The target is a bacterial DUF1810 domain-containing protein.

Target sequence: MRSDGFDLERFVSAQADSYQRVLAELTGGKKQSHWMWYIFPQIAGLGRSDMAQRYAIQSLAEAVAYRQHPILGPRLLTCCGLVVAVEGKTALEILGSGIDVQKFQSSMTLFALTADGESVFSAALDNYFAGEADTQTLVLLRK

Starting antibody Fv, with each chain numbered sequentially: VH: EVKLVESGGDLVKPGGSLKLSCAASGFTFKKSAMSWVRQTPDKRLEWVATIDRDGSSTYYPDSVKGRFTISRDNAKNTLYLQIDSLKSEDTAIYFCARLQLTSILAYWGQGTSVTVSS VL: DIVMTQSPATLSVTPGDRVSLSCRASQTVSVYLHWYQQKSHESPRLLIKFINILSSGIPSRFSGSGSGSDFTLSINSVEPEDVGVYYCQNSKNNHYTFGGGTKLEIK

Co-folded model of the target and the binder:
Amino acid sequence: MRSDGFDLERFVSAQADSYQRVLAELTGGKKQSHWMWYIFPQIAGLGRSDMAQRYAIQSLAEAVAYRQHPILGPRLLTCCGLVVAVEGKTALEILGSGIDVQKFQSSMTLFALTADGESVFSAALDNYFAGEADTQTLVLLRK
Amino acid sequence: EVKLVESGGDLVKPGGSLKLSCAASGFTFKKSAMSWVRQTPDKRLEWVATIDRDGSSTYYPDSVKGRFTISRDNAKNTLYLQIDSLKSEDTAIYFCARLQLTSILAYWGQGTSVTVSS
Amino acid sequence: DIVMTQSPATLSVTPGDRVSLSCRASQTVSVYLHWYQQKSHESPRLLIKFINILSSGIPSRFSGSGSGSDFTLSINSVEPEDVGVYYCQNSKNNHYTFGGGTKLEIK
């Protein structure tokens, strides 16, 4: 696979000054600042804002490359694991808005499809969405 | 490693009853939906039951509704299928399967054989 | 219940052949169409999920296509290890119906 077709550095750059804050907020069980676009990326075609378009994942191949990235992959696993580890809260209580809950489901659907088997992404879908994938993400992955 | 081991298949007479078990390991059983799928002697696959993670919802095709009961014991990591009023058409290999994304049967056991014969 | 119809029932091929297996649903199943492979004396194995996404470890000679109610599994160069039965399965509305299968065999 050629990695030169993906600008994954945009995510590394966006996270450079914010990642420790993201960890602190998720460890505390509550998102408090604005970082969904580049911490839990979603498939292109769901958001229309400049941020949504800049940090959209264009294909399953890009999601696989993101997952395999030596910085971004481990960070995604860690952040998703922190959300799954929160006890006694709904996704809405953790993430703060219905829009962010929808973004989270979309992101977990996308990354659950990057590999078969047990994953923290499928665990997040089980915990917060009754195991249901985001249909719109599935439709957009066909293009 | 996900592992699913079915047991309880037997030779039974029409009208009888049978309870199948599936022992699960290698994943968080209590957070996973589970299904039973059977394969008849002509090699057709037929889904026969699904249960959600806490047992609050169950689903069946019309062909077995009222005779088949899926259940689970999350403390023992075990899935069950109770089959009542057995018919010759119930002769099959019964597979336990883990359902992911409410869509895909990603992990299957080896199956247990049920034969209904007079 | 949605009826899944597969054709042909049996497909006899020579290694290297390109083949296509058809699956049709009695009504639209959207993206909720999956393919399984079952080799002799084995349990079924997930091959393709959600129309066209290969399961891990499945060779790239396999592909899926289609939309709505009309779907195709393709093998672009059949190998002897591909012998087995191929099933499509819908998952719409918490019902998980299978097609009747297509048996792939080597001449």

All structures and binding outcomes here come from computation, and none has been measured.

What happens when heavy T102H and light V31W are made together?

Result: The pair is predicted to be strongly deleterious and is dropped. In the starting design, heavy Thr102 rests against target Glu132, and light Val31 against target Leu138, Val139 and Arg142. The variant has no reliable bound model. Rings may crowd sites that suit compact side chains, but neither mutation can be blamed individually.

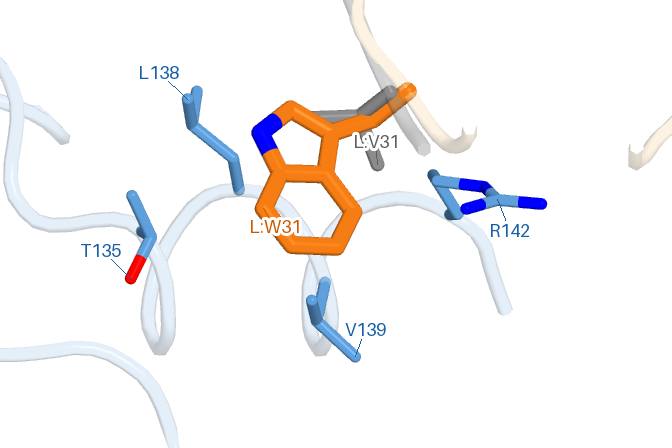
Light V31W is shown near target Thr135, Leu138, Val139 and Arg142, with the old side chain gray, the new one orange and the target blue. In every panel, a dashed line is a polar contact in that particular model; the description keeps to bonds found in a majority of the models.

How does the starting design respond to heavy F27L and light S55L?

Result: The modelled interaction gets stronger, and both mutations enter the baseline, the best design so far. Heavy position 27 gives up its packing on target Glu118, while light Leu55 packs against target Asp116 where serine made a hydrogen bond. Heavy Arg98 gains a salt bridge to target Asp126, and heavy Gln100 a hydrogen bond to target Glu118. Light Lys49 trades its Asp116 salt bridge for a hydrogen bond to the target's Ala115 backbone. This rearrangement may explain the gain, though the credit cannot be divided between the mutations.

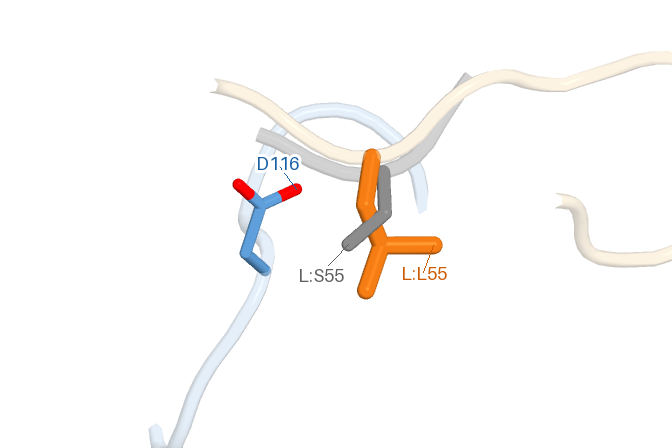
Light S55L is shown beside target Asp116.

What does light Y32F do?

Result: It is predicted to be neutral, so the baseline stays. Removing the hydroxyl costs a hydrogen bond to target Thr135, but the ring still lies against target Thr135 and Leu138. Packing on this helix appears to matter more than the bond.

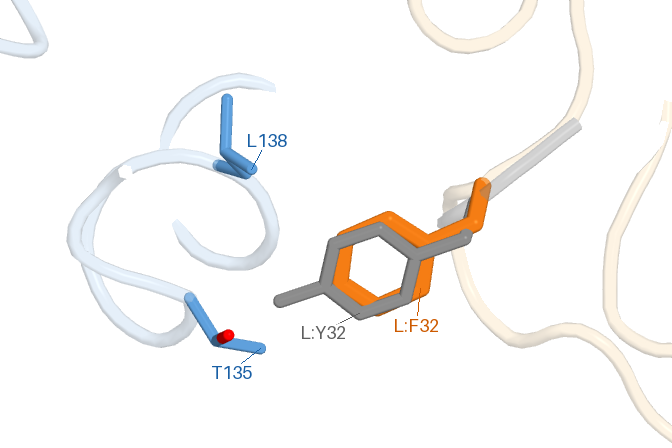
Light Y32F is shown with target Thr135 and Leu138.

How does light Y32M/I51F compare with the baseline?

Result: This variant is a poorer predicted binder and is set aside. Light Met32 reaches target Leu138 but loses Thr135. Light Phe51 touches target Arg142 as isoleucine did, yet the backbone of light Gly66 no longer hydrogen bonds to that arginine. Either the missing ring at 32 or the added bulk at 51 could be responsible.

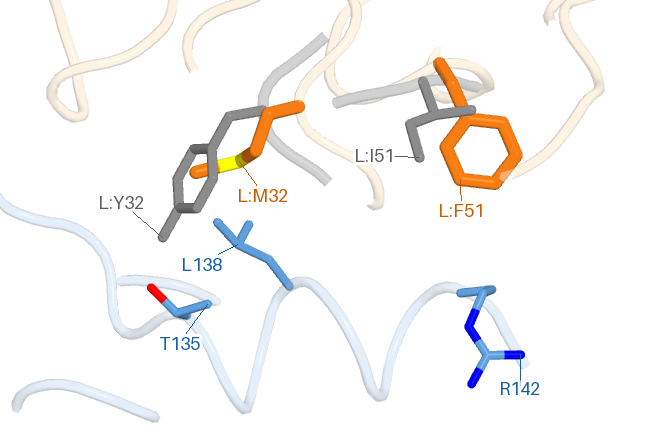
Light Y32M/I51F is shown with target Thr135, Leu138 and Arg142.

What follows from heavy L101R/T102Y?

Result: These mutations are expected to reduce affinity sharply and are not kept. In the baseline, heavy Leu101 contacts target Ala133, while heavy Thr102 lies against target Gly131 and Glu132 and forms a backbone hydrogen bond with Gly131. The variant cannot be placed with confidence. A charge at 101 or a large ring at 102 might disturb this close approach.

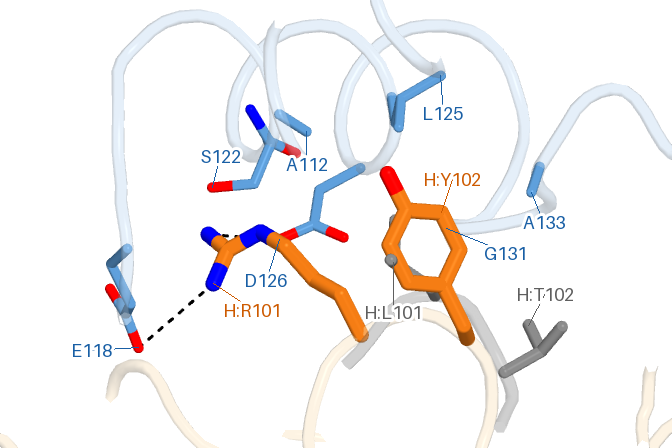
Heavy L101R/T102Y is shown with target Ala112, Glu118, Ser122, Leu125, Asp126, Gly131 and Ala133.

What is the effect of light K49F, in the framework?

Result: It is predicted to impair binding severely, and lysine stays. Light Lys49 both packs against target Leu113 and hydrogen bonds to the target's Ala115 backbone. With phenylalanine, no dependable complex emerges. The site probably needs a slender chain ending in a hydrogen bond donor, which a rigid, nonpolar ring cannot supply.

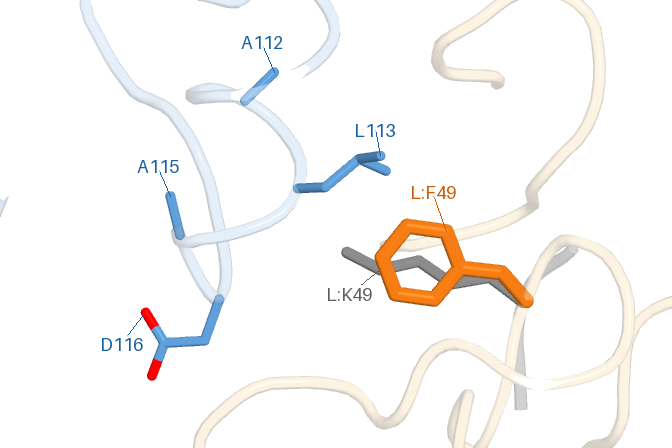
Light K49F is shown with target Ala112, Leu113, Ala115 and Asp116.

What about heavy R53K?

Result: Predicted binding is essentially unchanged, and the baseline keeps arginine. Lysine preserves the hydrogen bonds to the backbone of target Asp126 and Asn127, while shedding the other contacts with Asn127. Either long, positive side chain seems able to serve the carbonyls at this helix end.

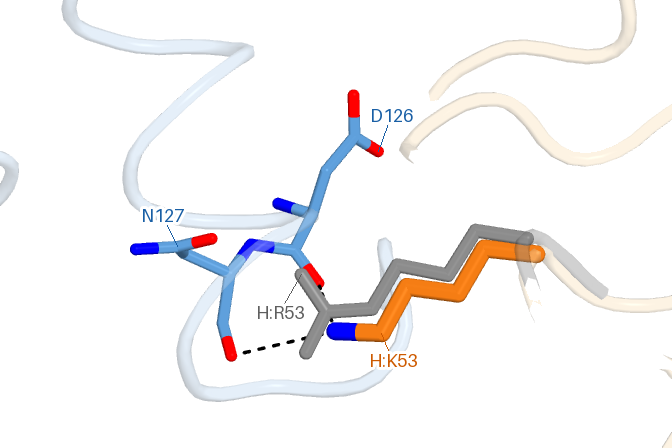
Heavy R53K is shown with target Asp126 and Asn127.

How does the design fare with heavy K31Q and light F50Q?

Result: The modelled interaction gets much weaker, and both mutations are discarded. Heavy Lys31 only grazes target Asp126 and Asn127 in the baseline, whereas light Phe50 sits against target Leu113 and Leu138. No trustworthy arrangement is found for the variant. Putting a polar amide against those leucines is the likelier cause, although this step does not isolate it.

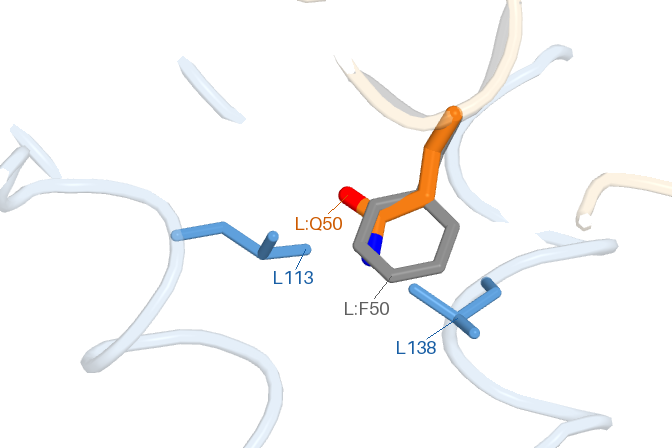
Light F50Q, from the variant laid onto the earlier design's pose, is shown with target Leu113 and Leu138.

What does heavy A106Y bring about?

Result: It is predicted to be beneficial and joins the baseline. Alanine makes no lasting contact with the target, while tyrosine reaches target Asp116 and Gly117. Light Lys49 also gains a hydrogen bond to the target's Leu113 backbone. Because glycine leaves the loop's backbone exposed, a flat ring plausibly finds room to lie against it.

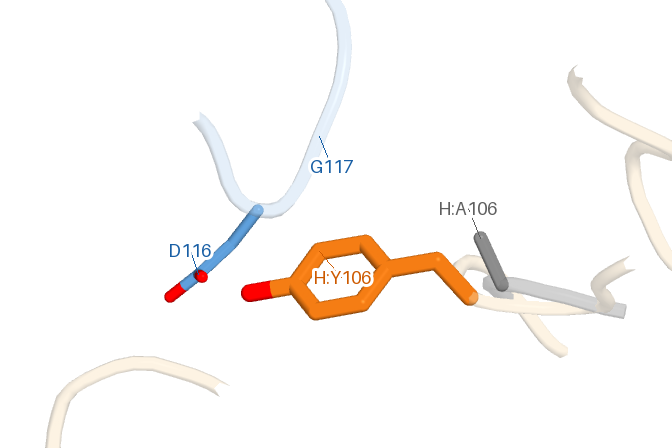
Heavy A106Y is shown with target Asp116 and Gly117.

What happens with light L55A?

Result: This mutation is expected to reduce affinity, so leucine is retained. Alanine loses steady contact with target Asp116, and light Lys49 loses its bond to the target's Leu113 backbone. Light Ser56 gains packing on Asp116, apparently too little to compensate. Leucine's reach therefore seems useful, even beside a charged residue.

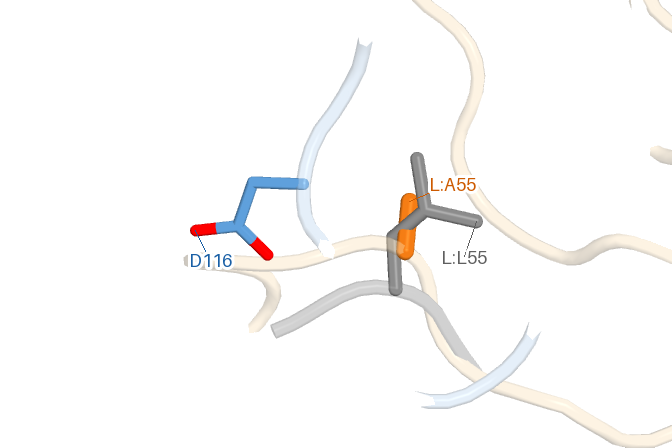
Light L55A is shown beside target Asp116.

How does heavy R53T affect the complex?

Result: The variant is a poorer predicted binder and is not carried forward. The hydrogen bonds from heavy position 53 to the backbone of target Asp126 and Asn127 disappear, as does the one from light Lys49 to target Leu113. Heavy Gln100 and Tyr106 gain contacts with target Gly117, but these do not offset the loss. Since lysine is tolerated, threonine probably lacks the necessary length or charge.

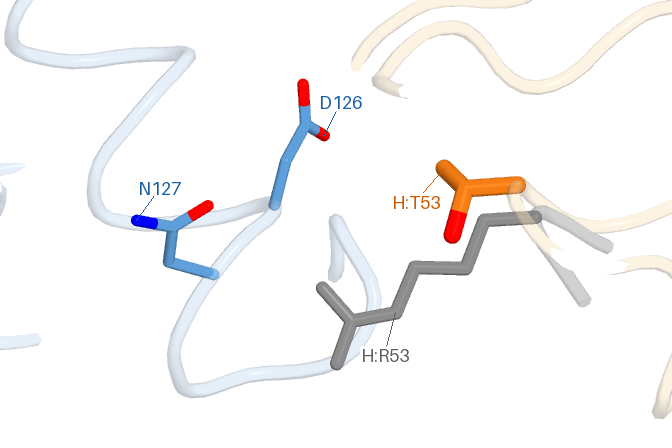
Heavy R53T is shown with target Asp126 and Asn127.

What comes of heavy T102K?

Result: The change is predicted to be neutral, leaving threonine in the baseline. Lysine keeps the packing against target Glu132 and adds a salt bridge to it. The contacts alone do not explain the lack of gain, though such charge pairs often barely repay the cost of shedding water and restraining a flexible chain.

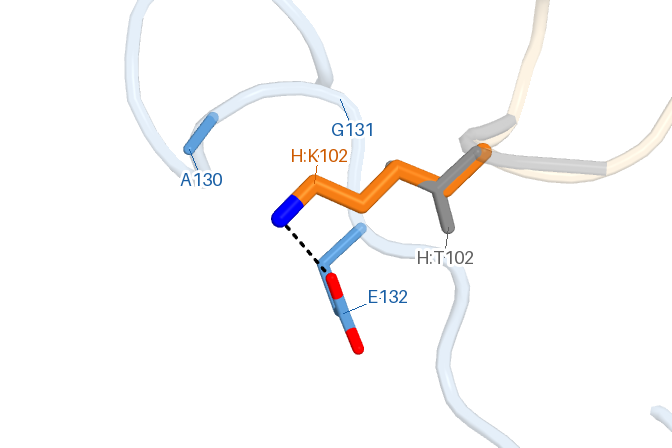
Heavy T102K is shown with target Ala130, Gly131 and Glu132.

And heavy Y106K?

Result: It is predicted to impair binding, and tyrosine remains. Lysine touches target Asp116 without forming a salt bridge and loses target Gly117. Light Lys49 again loses its bond to the target's Leu113 backbone. With alanine and lysine both trailing tyrosine, broad coverage of this loop appears more valuable than an opposite charge.

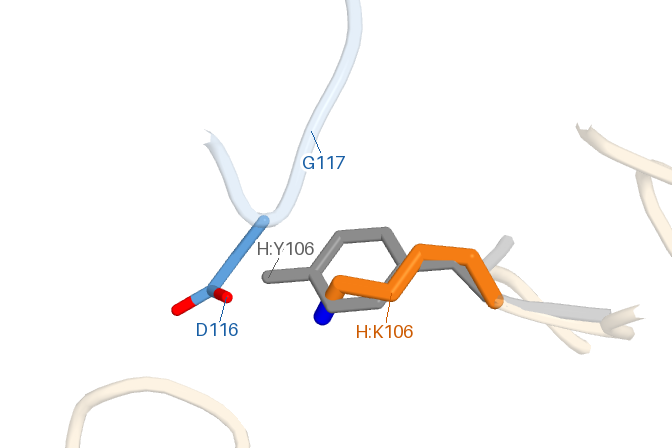
Heavy Y106K is shown with target Asp116 and Gly117.

How does heavy R53T/R98N perform?

Result: The modelled interaction gets weaker, and the baseline stands. Neither new residue holds a steady contact, so the bonds to the target's Asp126 and Asn127 backbone vanish along with the salt bridges from heavy Arg98 to target Glu118 and Asp126. Heavy Gln100 and Tyr107 also let go of Glu118, although the backbone of heavy Thr28 picks it up. Because R53T is already unfavorable alone, the share due to R98N is uncertain.

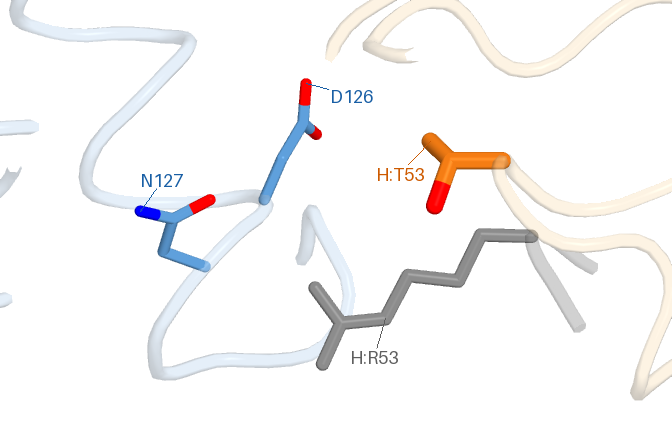
Heavy R53T is shown with target Asp126 and Asn127.

What does heavy L101Q/T102K do?

Result: The combination is predicted to be deleterious and is not adopted. Heavy Lys102 again forms a salt bridge with target Glu132. Heavy Gln101, like leucine, only brushes target Leu125, Gly131 and Ala133, while heavy Gln100 loses its hydrogen bond to target Glu118. T102K alone is neutral, which points to L101Q. These largely nonpolar surroundings may suit leucine better than an amide.

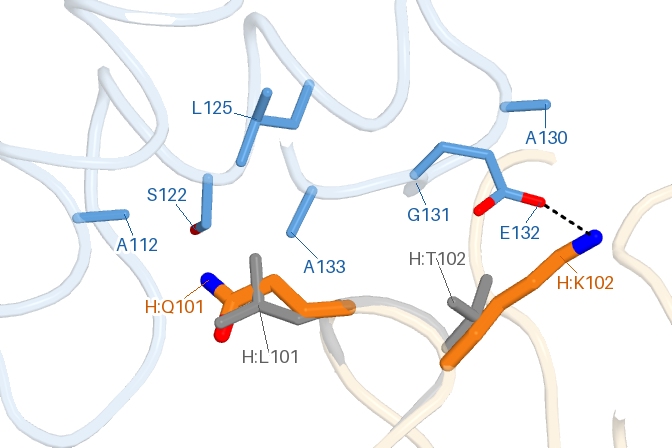
Heavy L101Q/T102K is shown with target Ala112, Ser122, Leu125, Ala130, Gly131, Glu132 and Ala133.

The best design overall carries heavy F27L/A106Y and light S55L. It is a far better predicted binder than the starting antibody, and its interface is modelled with confidence.

Final sequence: VH: EVKLVESGGDLVKPGGSLKLSCAASGLTFKKSAMSWVRQTPDKRLEWVATIDRDGSSTYYPDSVKGRFTISRDNAKNTLYLQIDSLKSEDTAIYFCARLQLTSILYYWGQGTSVTVSS VL: DIVMTQSPATLSVTPGDRVSLSCRASQTVSVYLHWYQQKSHESPRLLIKFINILLSGIPSRFSGSGSGSDFTLSINSVEPEDVGVYYCQNSKNNHYTFGGGTKLEIK

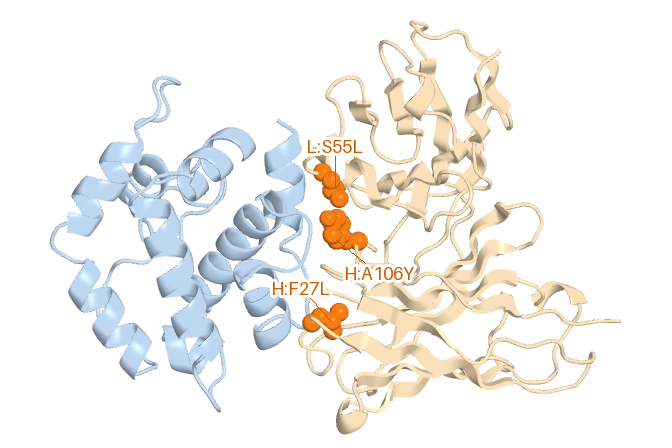
The final complex is shown with the target pale blue, the binder pale orange and the side chains that differ from the start as orange spheres.

What does this target want from a binder?

The predictions favor nonpolar packing on its helices. Light Phe50 and Ile53 cover target Leu113, while light Val31, Phe50 and an aromatic residue at 32, either tyrosine or phenylalanine, cover target Leu138. Light Val31 and Ile51 meet target Arg142. On the target loop from Asp116 to Glu118, they favor side chains with enough surface to lie against it, namely light Leu55 and heavy Tyr106, alongside heavy Tyr107 and hydrogen bonds from heavy Gln100 and light Ser56.

Positive charge is favored where it reaches several acceptors. Light Lys49 serves the backbone of target Leu113 and Ala115, and arginine or lysine at heavy 53 serves that of target Asp126 and Asn127. Heavy Arg98 bridges target Glu118 and Asp126, though its value is not tested alone. An extra salt bridge to target Glu132 brings no predicted gain.

The predictions argue against phenylalanine at light 49, short side chains at heavy 53 or light 55, and alanine or lysine at heavy 106. Polar replacements for heavy Leu101 also look unfavorable. Rings at light 31 or heavy 102 and glutamine at light 50 deserve caution, although the evidence against them comes only from paired mutations.